Client: The target is a putative phage protein.

Target sequence: MLMPKPDYAIYPAVFSRDADDGYYVVTFPDVPDTISQGKTLTDAVKNAPDALGVALPDYSSYPTPTPLRDVQRAFPGDIVSLVGVDLRAARRKRRDSTVRKSVTIPQSLDHAARRAGINFSATLTEALERALEHRQN

Starting minibinder: SIEEFVKEAKEEYKEFLLQVLENVKKMKAAGLSEEEIKDFSEIQLELGYIAFLIRVYEKLPEEEAQKLIAAFERIEREILQ

Predicted complex (target, then binder):
């Protein structure tokens, strides 16, 4: 009965180690269609926002998040944490071959960058290209 | 109301930070390396902070949002030292 589609969502996620291949699998109790994974726990947490961003735009109304402590109680042997996703950026990605991302940065950095006239999109693109060029993956 | 949102957001942020600390205990018990625990925890802290910032700026006028963000940073220092 309630919320219009927000531009942002936060859901609890459960990080479980798969016994067969050792990968970490990420599931979302409130978004059961969504599964993510990573070779390491760190990779799994990095991949999780994008998994939500693929699944949630298809929903006519977004599920109410289960409280973090209730999820932890239900999965006592697993690591449980919050995952957030920028839904406005995710919806645009579904429509364009070119991806748009909305990001949040510390206020002092935002103010300084705006005063300096920095192009956020260009700067982010260059930083990501450099990071990908140097990473092992 | 704004006041209810701020109160609830502070409590949710505290719960999140305490869960990060509990996850450190679980990762140590599971035998993960100090480096792996640090990397995971830093990413979780960063993503959680960003997630809360986005929600705060969506729900509050800028002045109230700035006050709440300052409170989050204080809470983080108090809990994580």
């Amino acid at each position: 009965m309630l919320m219009p589609k927000p531009d942002y969502a936060i859901y609890p996620a459960v990080f479980s180690r798969d016994a067969d291949d050792g990968y970490y699998v990420v599931t979302f109790p409130d978004v059961p269609d969504t599964i993510s994974q990573g070779k390491t726990l760190t990779d799994a947490v990095k991949n999780a926002p994008d998994a939500l961003g693929v699944a949630l735009p298809d929903y006519s109304s977004y599920p109410t998040p289960t409280p973090l402590r209730d999820v932890q109680r239900a999965f006592p042997g697993d690591i449980v944490s919050l995952v957030g996703v920028d839904l406005r950026a995710a919806r645009r990605k579904r429509r364009d071959s070119t991806v748009r991302k909305s990001v949040t940065i510390p206020q002092s950095l935002d103010h300084a960058a705006r005063r300096a006239g920095i192009n956020f999109s260009a700067t982010l693109t260059e930083a990501l290209e450099r990071a990908l060029e140097h990473r092992q993956n | 109301s704004i006041e209810e949102f701020v109160k609830e957001a502070k409590e949710e942020y505290k719960e999140f930070l305490l869960q990060v600390l509990e996850n450190v205990k679980k990762m140590k018990a599971a035998g993960l390396s100090e480096e792996e625990i640090k990397d995971f925890s830093e990413i979780q802290l960063e993503l959680g902070y960003i997630a809360f910032l986005i929600r705060v700026y969506e729900k509050l006028p800028e002045e109230e949002a700035q006050k709440l963000i300052a409170a989050f940073e204080r809470i983080e220092r108090e809990i994580l030292q």

Consultant: All structures and outcomes here are computed predictions, plausible but not verified by measurement.

Client: Is predicted binding lower or higher after Q19R/E36D in the binder?

Consultant: Much lower, so the starting design stays the reference. Binder Gln19 lies against target Leu68, Gln72 and Val80, hydrogen-bonding to Gln72 and the Val80 backbone, while binder Glu36 only grazes the target. The variant has no reliable docked position. Arginine may not fit glutamine's niche, though either substitution could be responsible.

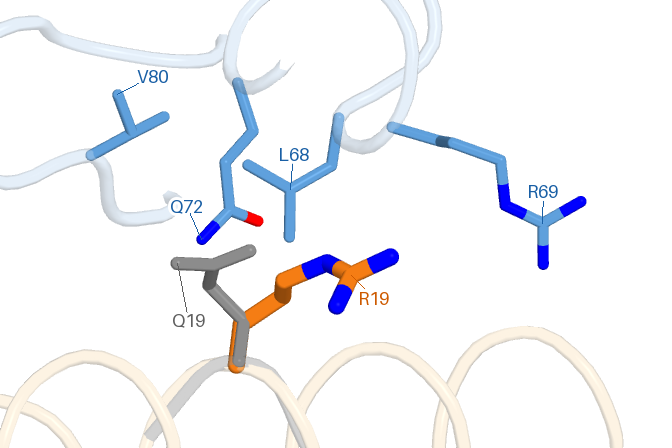
Q19R near target Leu68, Arg69, Gln72 and Val80, with the old side chain gray, the new one orange and target residues blue. In every panel, a dashed line is a polar contact in that particular model; the text goes by what most predictions agree on, which may be fewer bonds.

Client: In which direction does E58P push binding?

Consultant: Nowhere, in the prediction, so the reference stands. Binder Glu58 sits near the similarly negative target Asp7, whereas proline rests against target Tyr8. Any relief from repulsion may be offset by proline's poor fit in a helix.

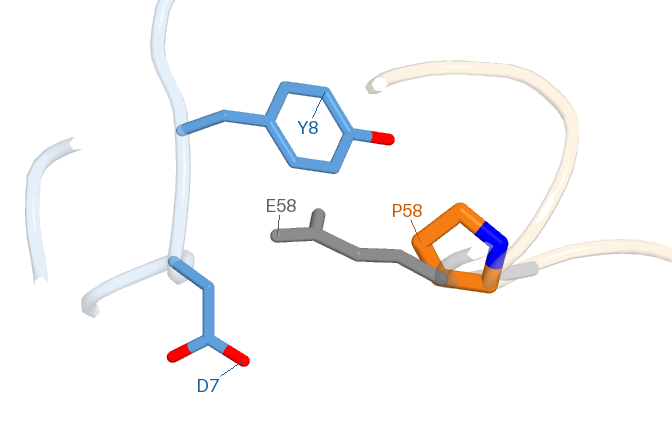
E58P beside target Asp7 and Tyr8.

Client: Any binding benefit from Q44W/Q66L?

Consultant: None. It's a large predicted liability and is dropped. Binder Gln44 on helix 2 hydrogen-bonds to target Ser81, while binder Gln66 on helix 3 has no lasting contact. The variant cannot be placed with confidence. Tryptophan may crowd a polar site, but its effect isn't isolated.

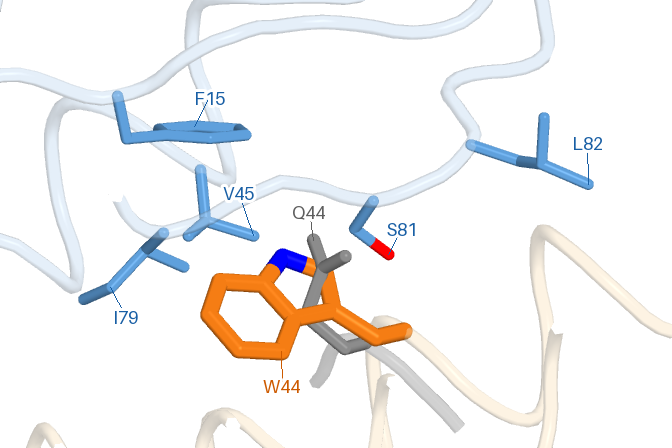
Q44W among target Phe15, Val45, Ile79, Ser81 and Leu82.

Client: Does the L32M variant bind more tightly than the reference does?

Consultant: No, about as tightly in the model, and leucine stays. In the binder's loop, Leu32 skims target Tyr24 and Leu41. Methionine meets Leu41 more fully, but binder Ile43 loses target Thr42, so the changes may cancel.

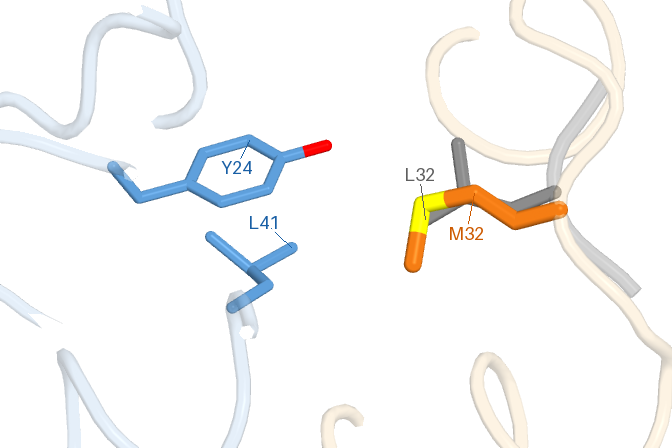
L32M beside target Tyr24 and Leu41.

Client: Is binding enhanced by the F16Q/A51I variant?

Consultant: No, it's predicted to be essentially unaltered, and neither is kept. Binder Phe16 leans on target Leu82, which glutamine hardly reaches, and binder Phe52 loses Leu82 too. Binder Ala51 touches target Tyr8 and Ile10, whereas isoleucine touches Ile10 and Gly84. Its extra bulk might compensate for the lost packing.

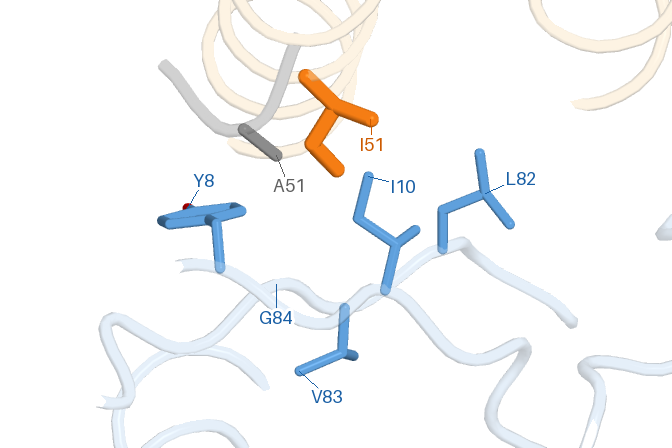
A51I among target Tyr8, Ile10, Leu82, Val83 and Gly84.

Client: Is predicted binding lower or higher after Q44Y/F52W?

Consultant: Far lower, so the pair is discarded. It replaces binder Gln44, which bonds to target Ser81, and binder Phe52, which contacts target Leu82, and no dependable complex emerges. A second setback with an aromatic at position 44 suggests limited room, though both variants carry another substitution.

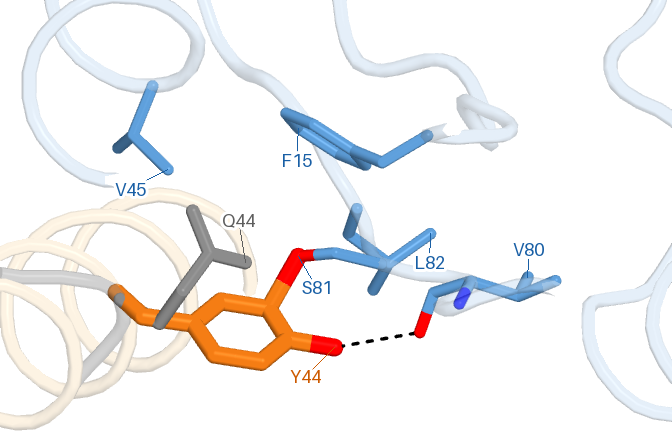
Q44Y among target Phe15, Val45, Val80, Ser81 and Leu82.

Client: In which direction does F40M/L53F push binding?

Consultant: Downward in the prediction, leaving the reference unchanged. Binder Phe40 covers a hydrophobic patch of target Leu41, Val45 and Ile79, while binder Leu53 has no regular contact. Flexible methionine may cover that patch less well, but the variant's placement is uncertain and Phe53 could also matter.

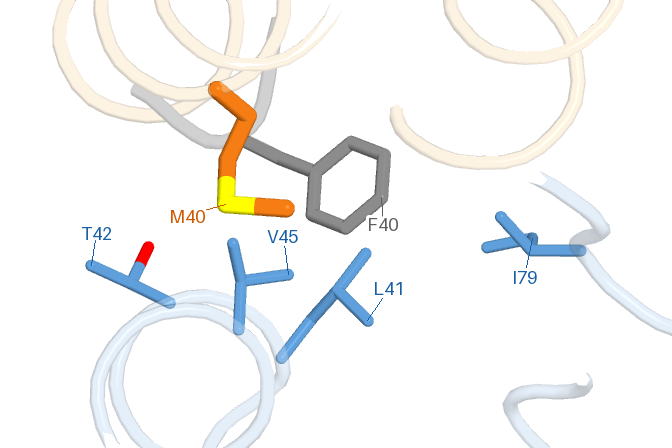
F40M near target Leu41, Thr42, Val45 and Ile79.

Client: Any binding benefit from I50K?

Consultant: Yes, a predicted benefit, and this becomes the reference. Binder Ile50 only brushes target Tyr8, lysine finds no steady partner, and binder Ile43 loses target Thr42. These contacts don't explain the gain. Perhaps a charged side chain better suits a position open to water.

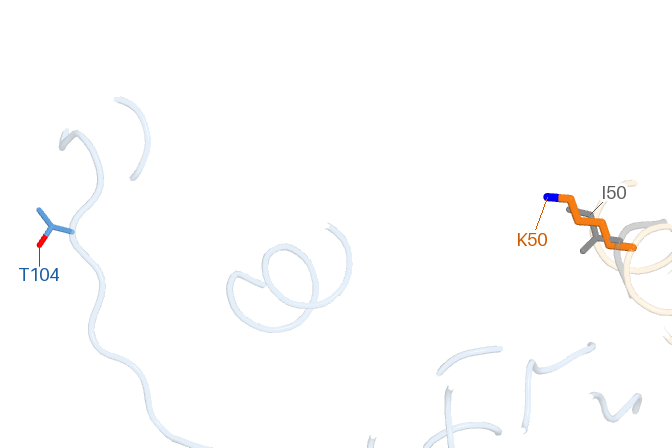
I50K with target Thr104.

Client: Does the L47M/E58W variant bind more tightly than the reference does?

Consultant: Yes, more tightly in the model, and both substitutions carry forward. Binder Met47 keeps leucine's contact with target Pro49 and adds target Val83. Binder Glu58 has no stable contact in the I50K design, but tryptophan lies against target Lys5 and Pro6, with a backbone hydrogen bond to Lys5. Both plausibly bury more surface, so neither gets sole credit.

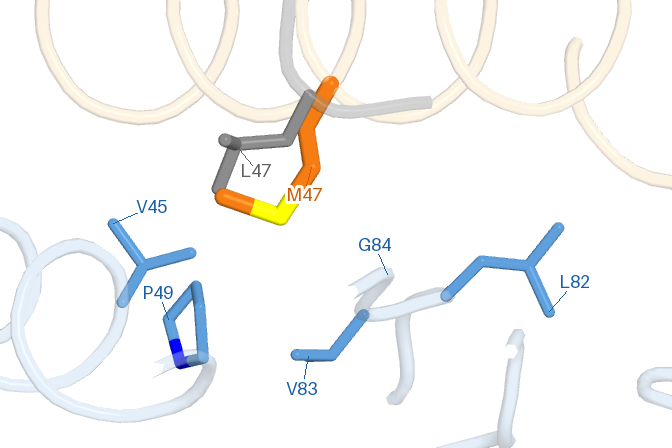
L47M among target Val45, Pro49, Leu82, Val83 and Gly84.

Client: Is binding enhanced by the F40W variant?

Consultant: No, predicted binding is diminished, so binder Phe40 stays. Tryptophan retains target Leu41, Val45 and Ile79 and adds Ser81, while binder Gln44 gains a hydrogen bond to the target's Leu82 backbone. More contacts need not mean a better fit, and the larger ring may sit awkwardly.

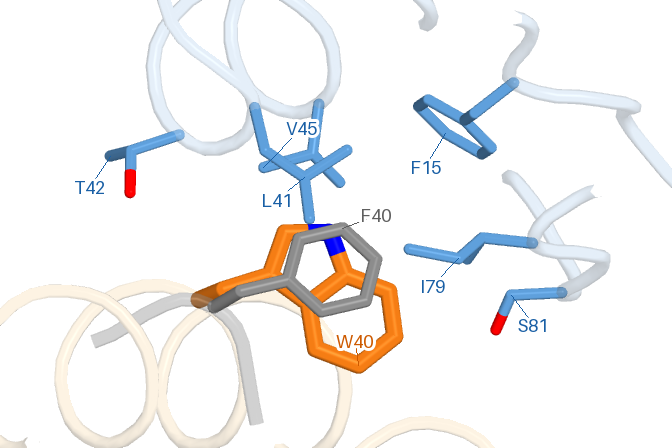
F40W among target Phe15, Leu41, Val45, Ile79 and Ser81.

Client: Is predicted binding lower or higher after I43W?

Consultant: Lower, and isoleucine remains. Binder Ile43 rests on target Val45 and Lys46, whereas tryptophan reaches Phe15, Val45 and Val83. Binder Gln44 loses its bond to target Ser81, and binder Met47 shifts from target Pro49 to Gly84. The bulk seems to displace its neighbours.

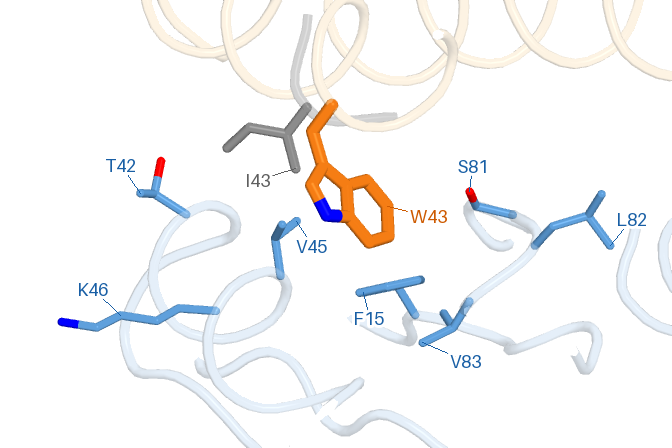
I43W among target Phe15, Val45, Lys46, Ser81 and Val83.

Client: In which direction does D39E/F40L push binding?

Consultant: Sharply downward in the model, so both are dropped. Binder position 39 stays marginal with either acid. Binder Leu40 touches target Leu41 and Thr42 but misses Val45 and Ile79. Binder Ile43 also loses target Lys46, and binder Gln44 its bond to target Ser81. Leucine probably underfills the patch, though Glu39 may contribute.

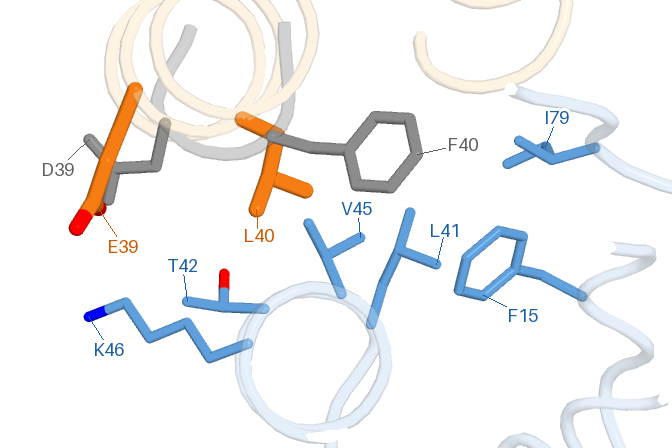
D39E/F40L near target Leu41, Thr42, Val45, Lys46 and Ile79.

Client: Any binding benefit from E15Y/L32W?

Consultant: None. It's a severe predicted liability, and the reference holds. Binder Tyr15 contacts target Leu68 and Arg69 but gives up glutamate's salt bridge to Arg69. Binder Trp32 presses on target Tyr24 and Leu41, which leucine only skims, while binder Gln19 loses its packing against target Val80. The missing charge pair is a likely cost, as is bulk in the loop.

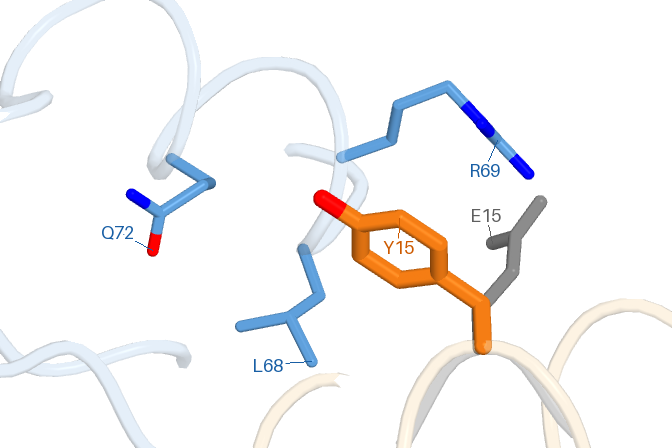
E15Y beside target Leu68, Arg69 and Gln72.

Client: Does the M27Y/F40R variant bind more tightly than the reference does?

Consultant: No, far less tightly by prediction, and it's set aside. Binder Met27 and Phe40 both meet target Leu41, with Phe40 spanning the rest of that hydrophobic patch. The variant has no convincing bound arrangement. Burying arginine's charge there would be costly, and tyrosine may add crowding.

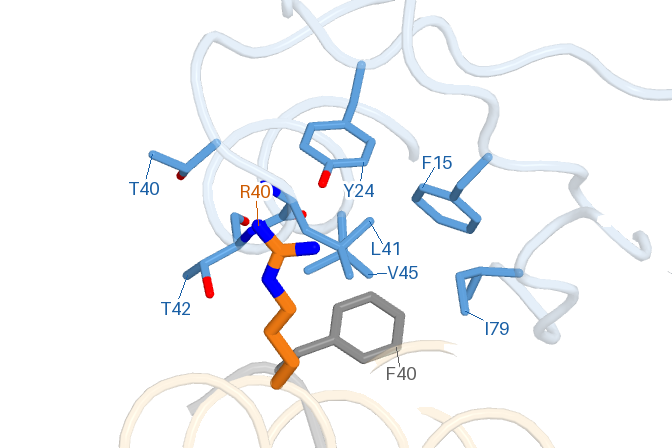
F40R, overlaid on the reference pose, near target Phe15, Tyr24, Leu41, Val45 and Ile79.

Client: Is binding enhanced by the E36Y variant?

Consultant: No, computed binding is greatly diminished, so glutamate stays. Binder Glu36 lightly touches target Thr42, whereas tyrosine hydrogen-bonds to the target's Leu41 backbone. That doesn't account for the decline. The ring may simply be too bulky for this edge.

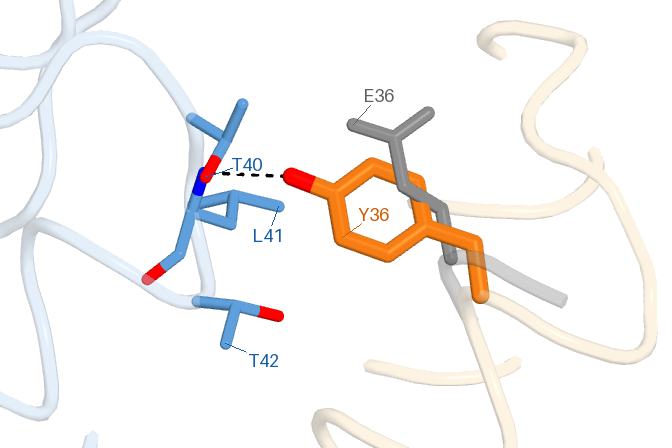
E36Y beside target Thr40, Leu41 and Thr42.

Client: Is predicted binding lower or higher after F40L/W58E?

Consultant: Lower, and neither is adopted. Binder Leu40 reaches target Leu41, Thr42 and Val45 but again misses Ile79. Returning binder Trp58 to glutamate removes its contacts with target Lys5 and Pro6. Packing against target Val80 and Lys46 also slips, so the cost may be spread across several sites.

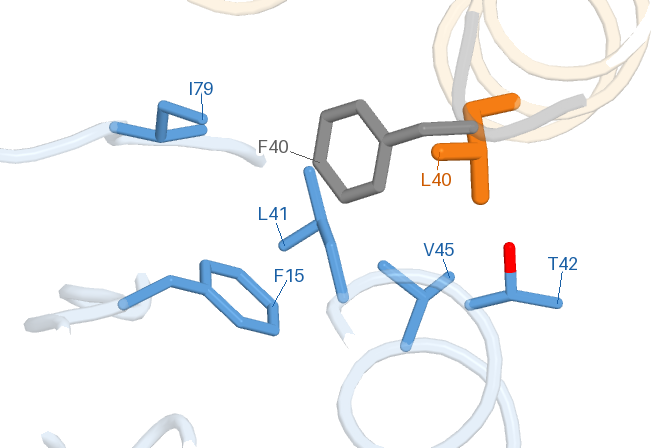
F40L among target Phe15, Leu41, Thr42, Val45 and Ile79.

Client: In which direction does F16M/R55F push binding?

Consultant: Upward in the prediction, making this the reference. Binder Met16 keeps phenylalanine's contact with target Leu82. Binder Arg55 has no consistent partner by this stage, whereas Phe55 nestles among target Leu2, Met3, Pro4, Lys5, Tyr8 and Ile10. Binder Glu12 and Glu36 gain hydrogen bonds to the backbones of target Met1 and Leu41, respectively. Binder Gln44 loses its bond to target Ser81, and binder Trp58 loses target Pro6. An aromatic ring gathering the target's largely nonpolar N-terminus is the likeliest explanation, though it isn't tested alone.

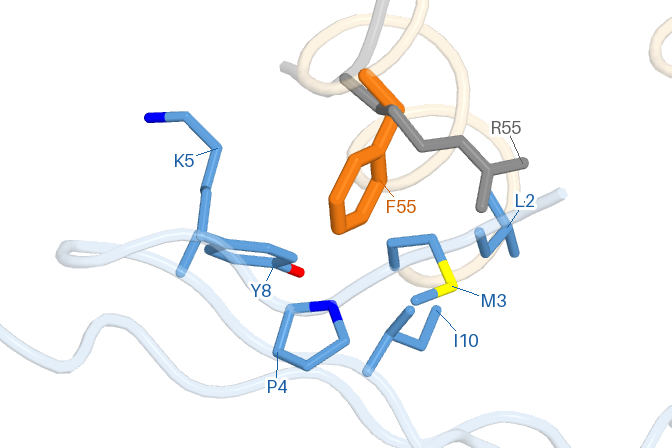
R55F among target Leu2, Met3, Pro4, Lys5, Tyr8 and Ile10.

Client: Any binding benefit from F40V/W58H?

Consultant: None. It's a large predicted liability and isn't kept. Binder Val40 reaches only target Leu41 and Thr42, leaving Val45 and Ile79. Binder His58 gives up tryptophan's contact with target Lys5 and just grazes target Asp7. Binder Glu12 also loses target Met1, and binder Phe55 loses target Lys5. Smaller side chains appear to loosen both ends of helix 2.

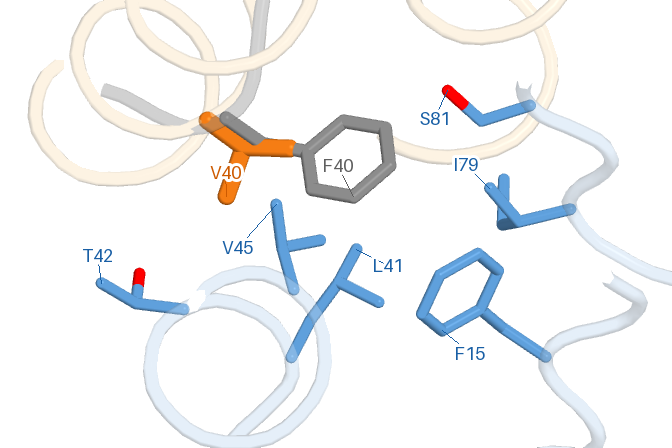
F40V among target Leu41, Thr42, Val45, Ile79 and Ser81.

Client: Which design is best overall?

Consultant: The one carrying F16M/L47M/I50K/R55F/E58W. It is predicted to bind far better than the start, with a confidently modelled interface.

Its sequence: SIEEFVKEAKEEYKEMLLQVLENVKKMKAAGLSEEEIKDFSEIQLEMGYKAFLIFVYWKLPEEEAQKLIAAFERIEREILQ

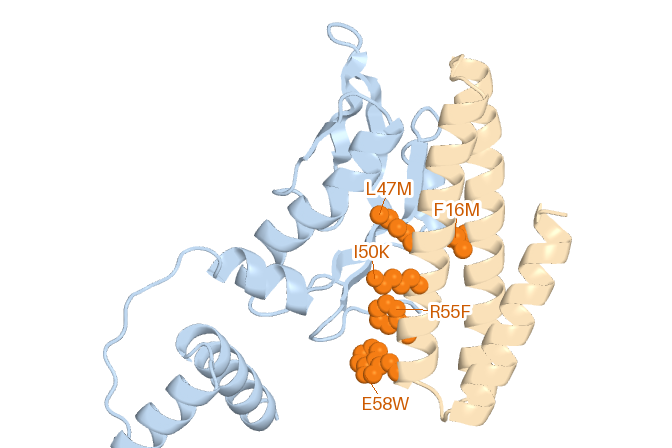
The final complex, with the target pale blue, the binder pale orange and side chains that differ from the start as orange spheres.

Client: What does this target want from a binder?

Consultant: The predictions favor a closely fitted hydrophobic face on helix 2. Binder Phe40 suits target Leu41, Val45 and Ile79, and every variant replacing it fares worse, though only tryptophan is tested alone. Binder position 43 prefers isoleucine to tryptophan. Flexible Met47 reaches target Pro49 and Val83, while the binder's aromatic Phe55 and Trp58 engage the target's N-terminal stretch, each arriving as half of a favorable pair.

Around that face, they favor keeping the binder's polar partners: Glu15 for target Arg69, Gln19 for target Gln72 and Val80, and Gln44 beside target Ser81. Binder Asn23 and Lys26 hydrogen-bond to the target's backbone but are never varied. Lysine does better than isoleucine at position 50, outside the contacts. The predictions argue against shrinking or charging position 40, against tyrosine at 36 and, less certainly, against aromatic bulk at 15, 32 and 44.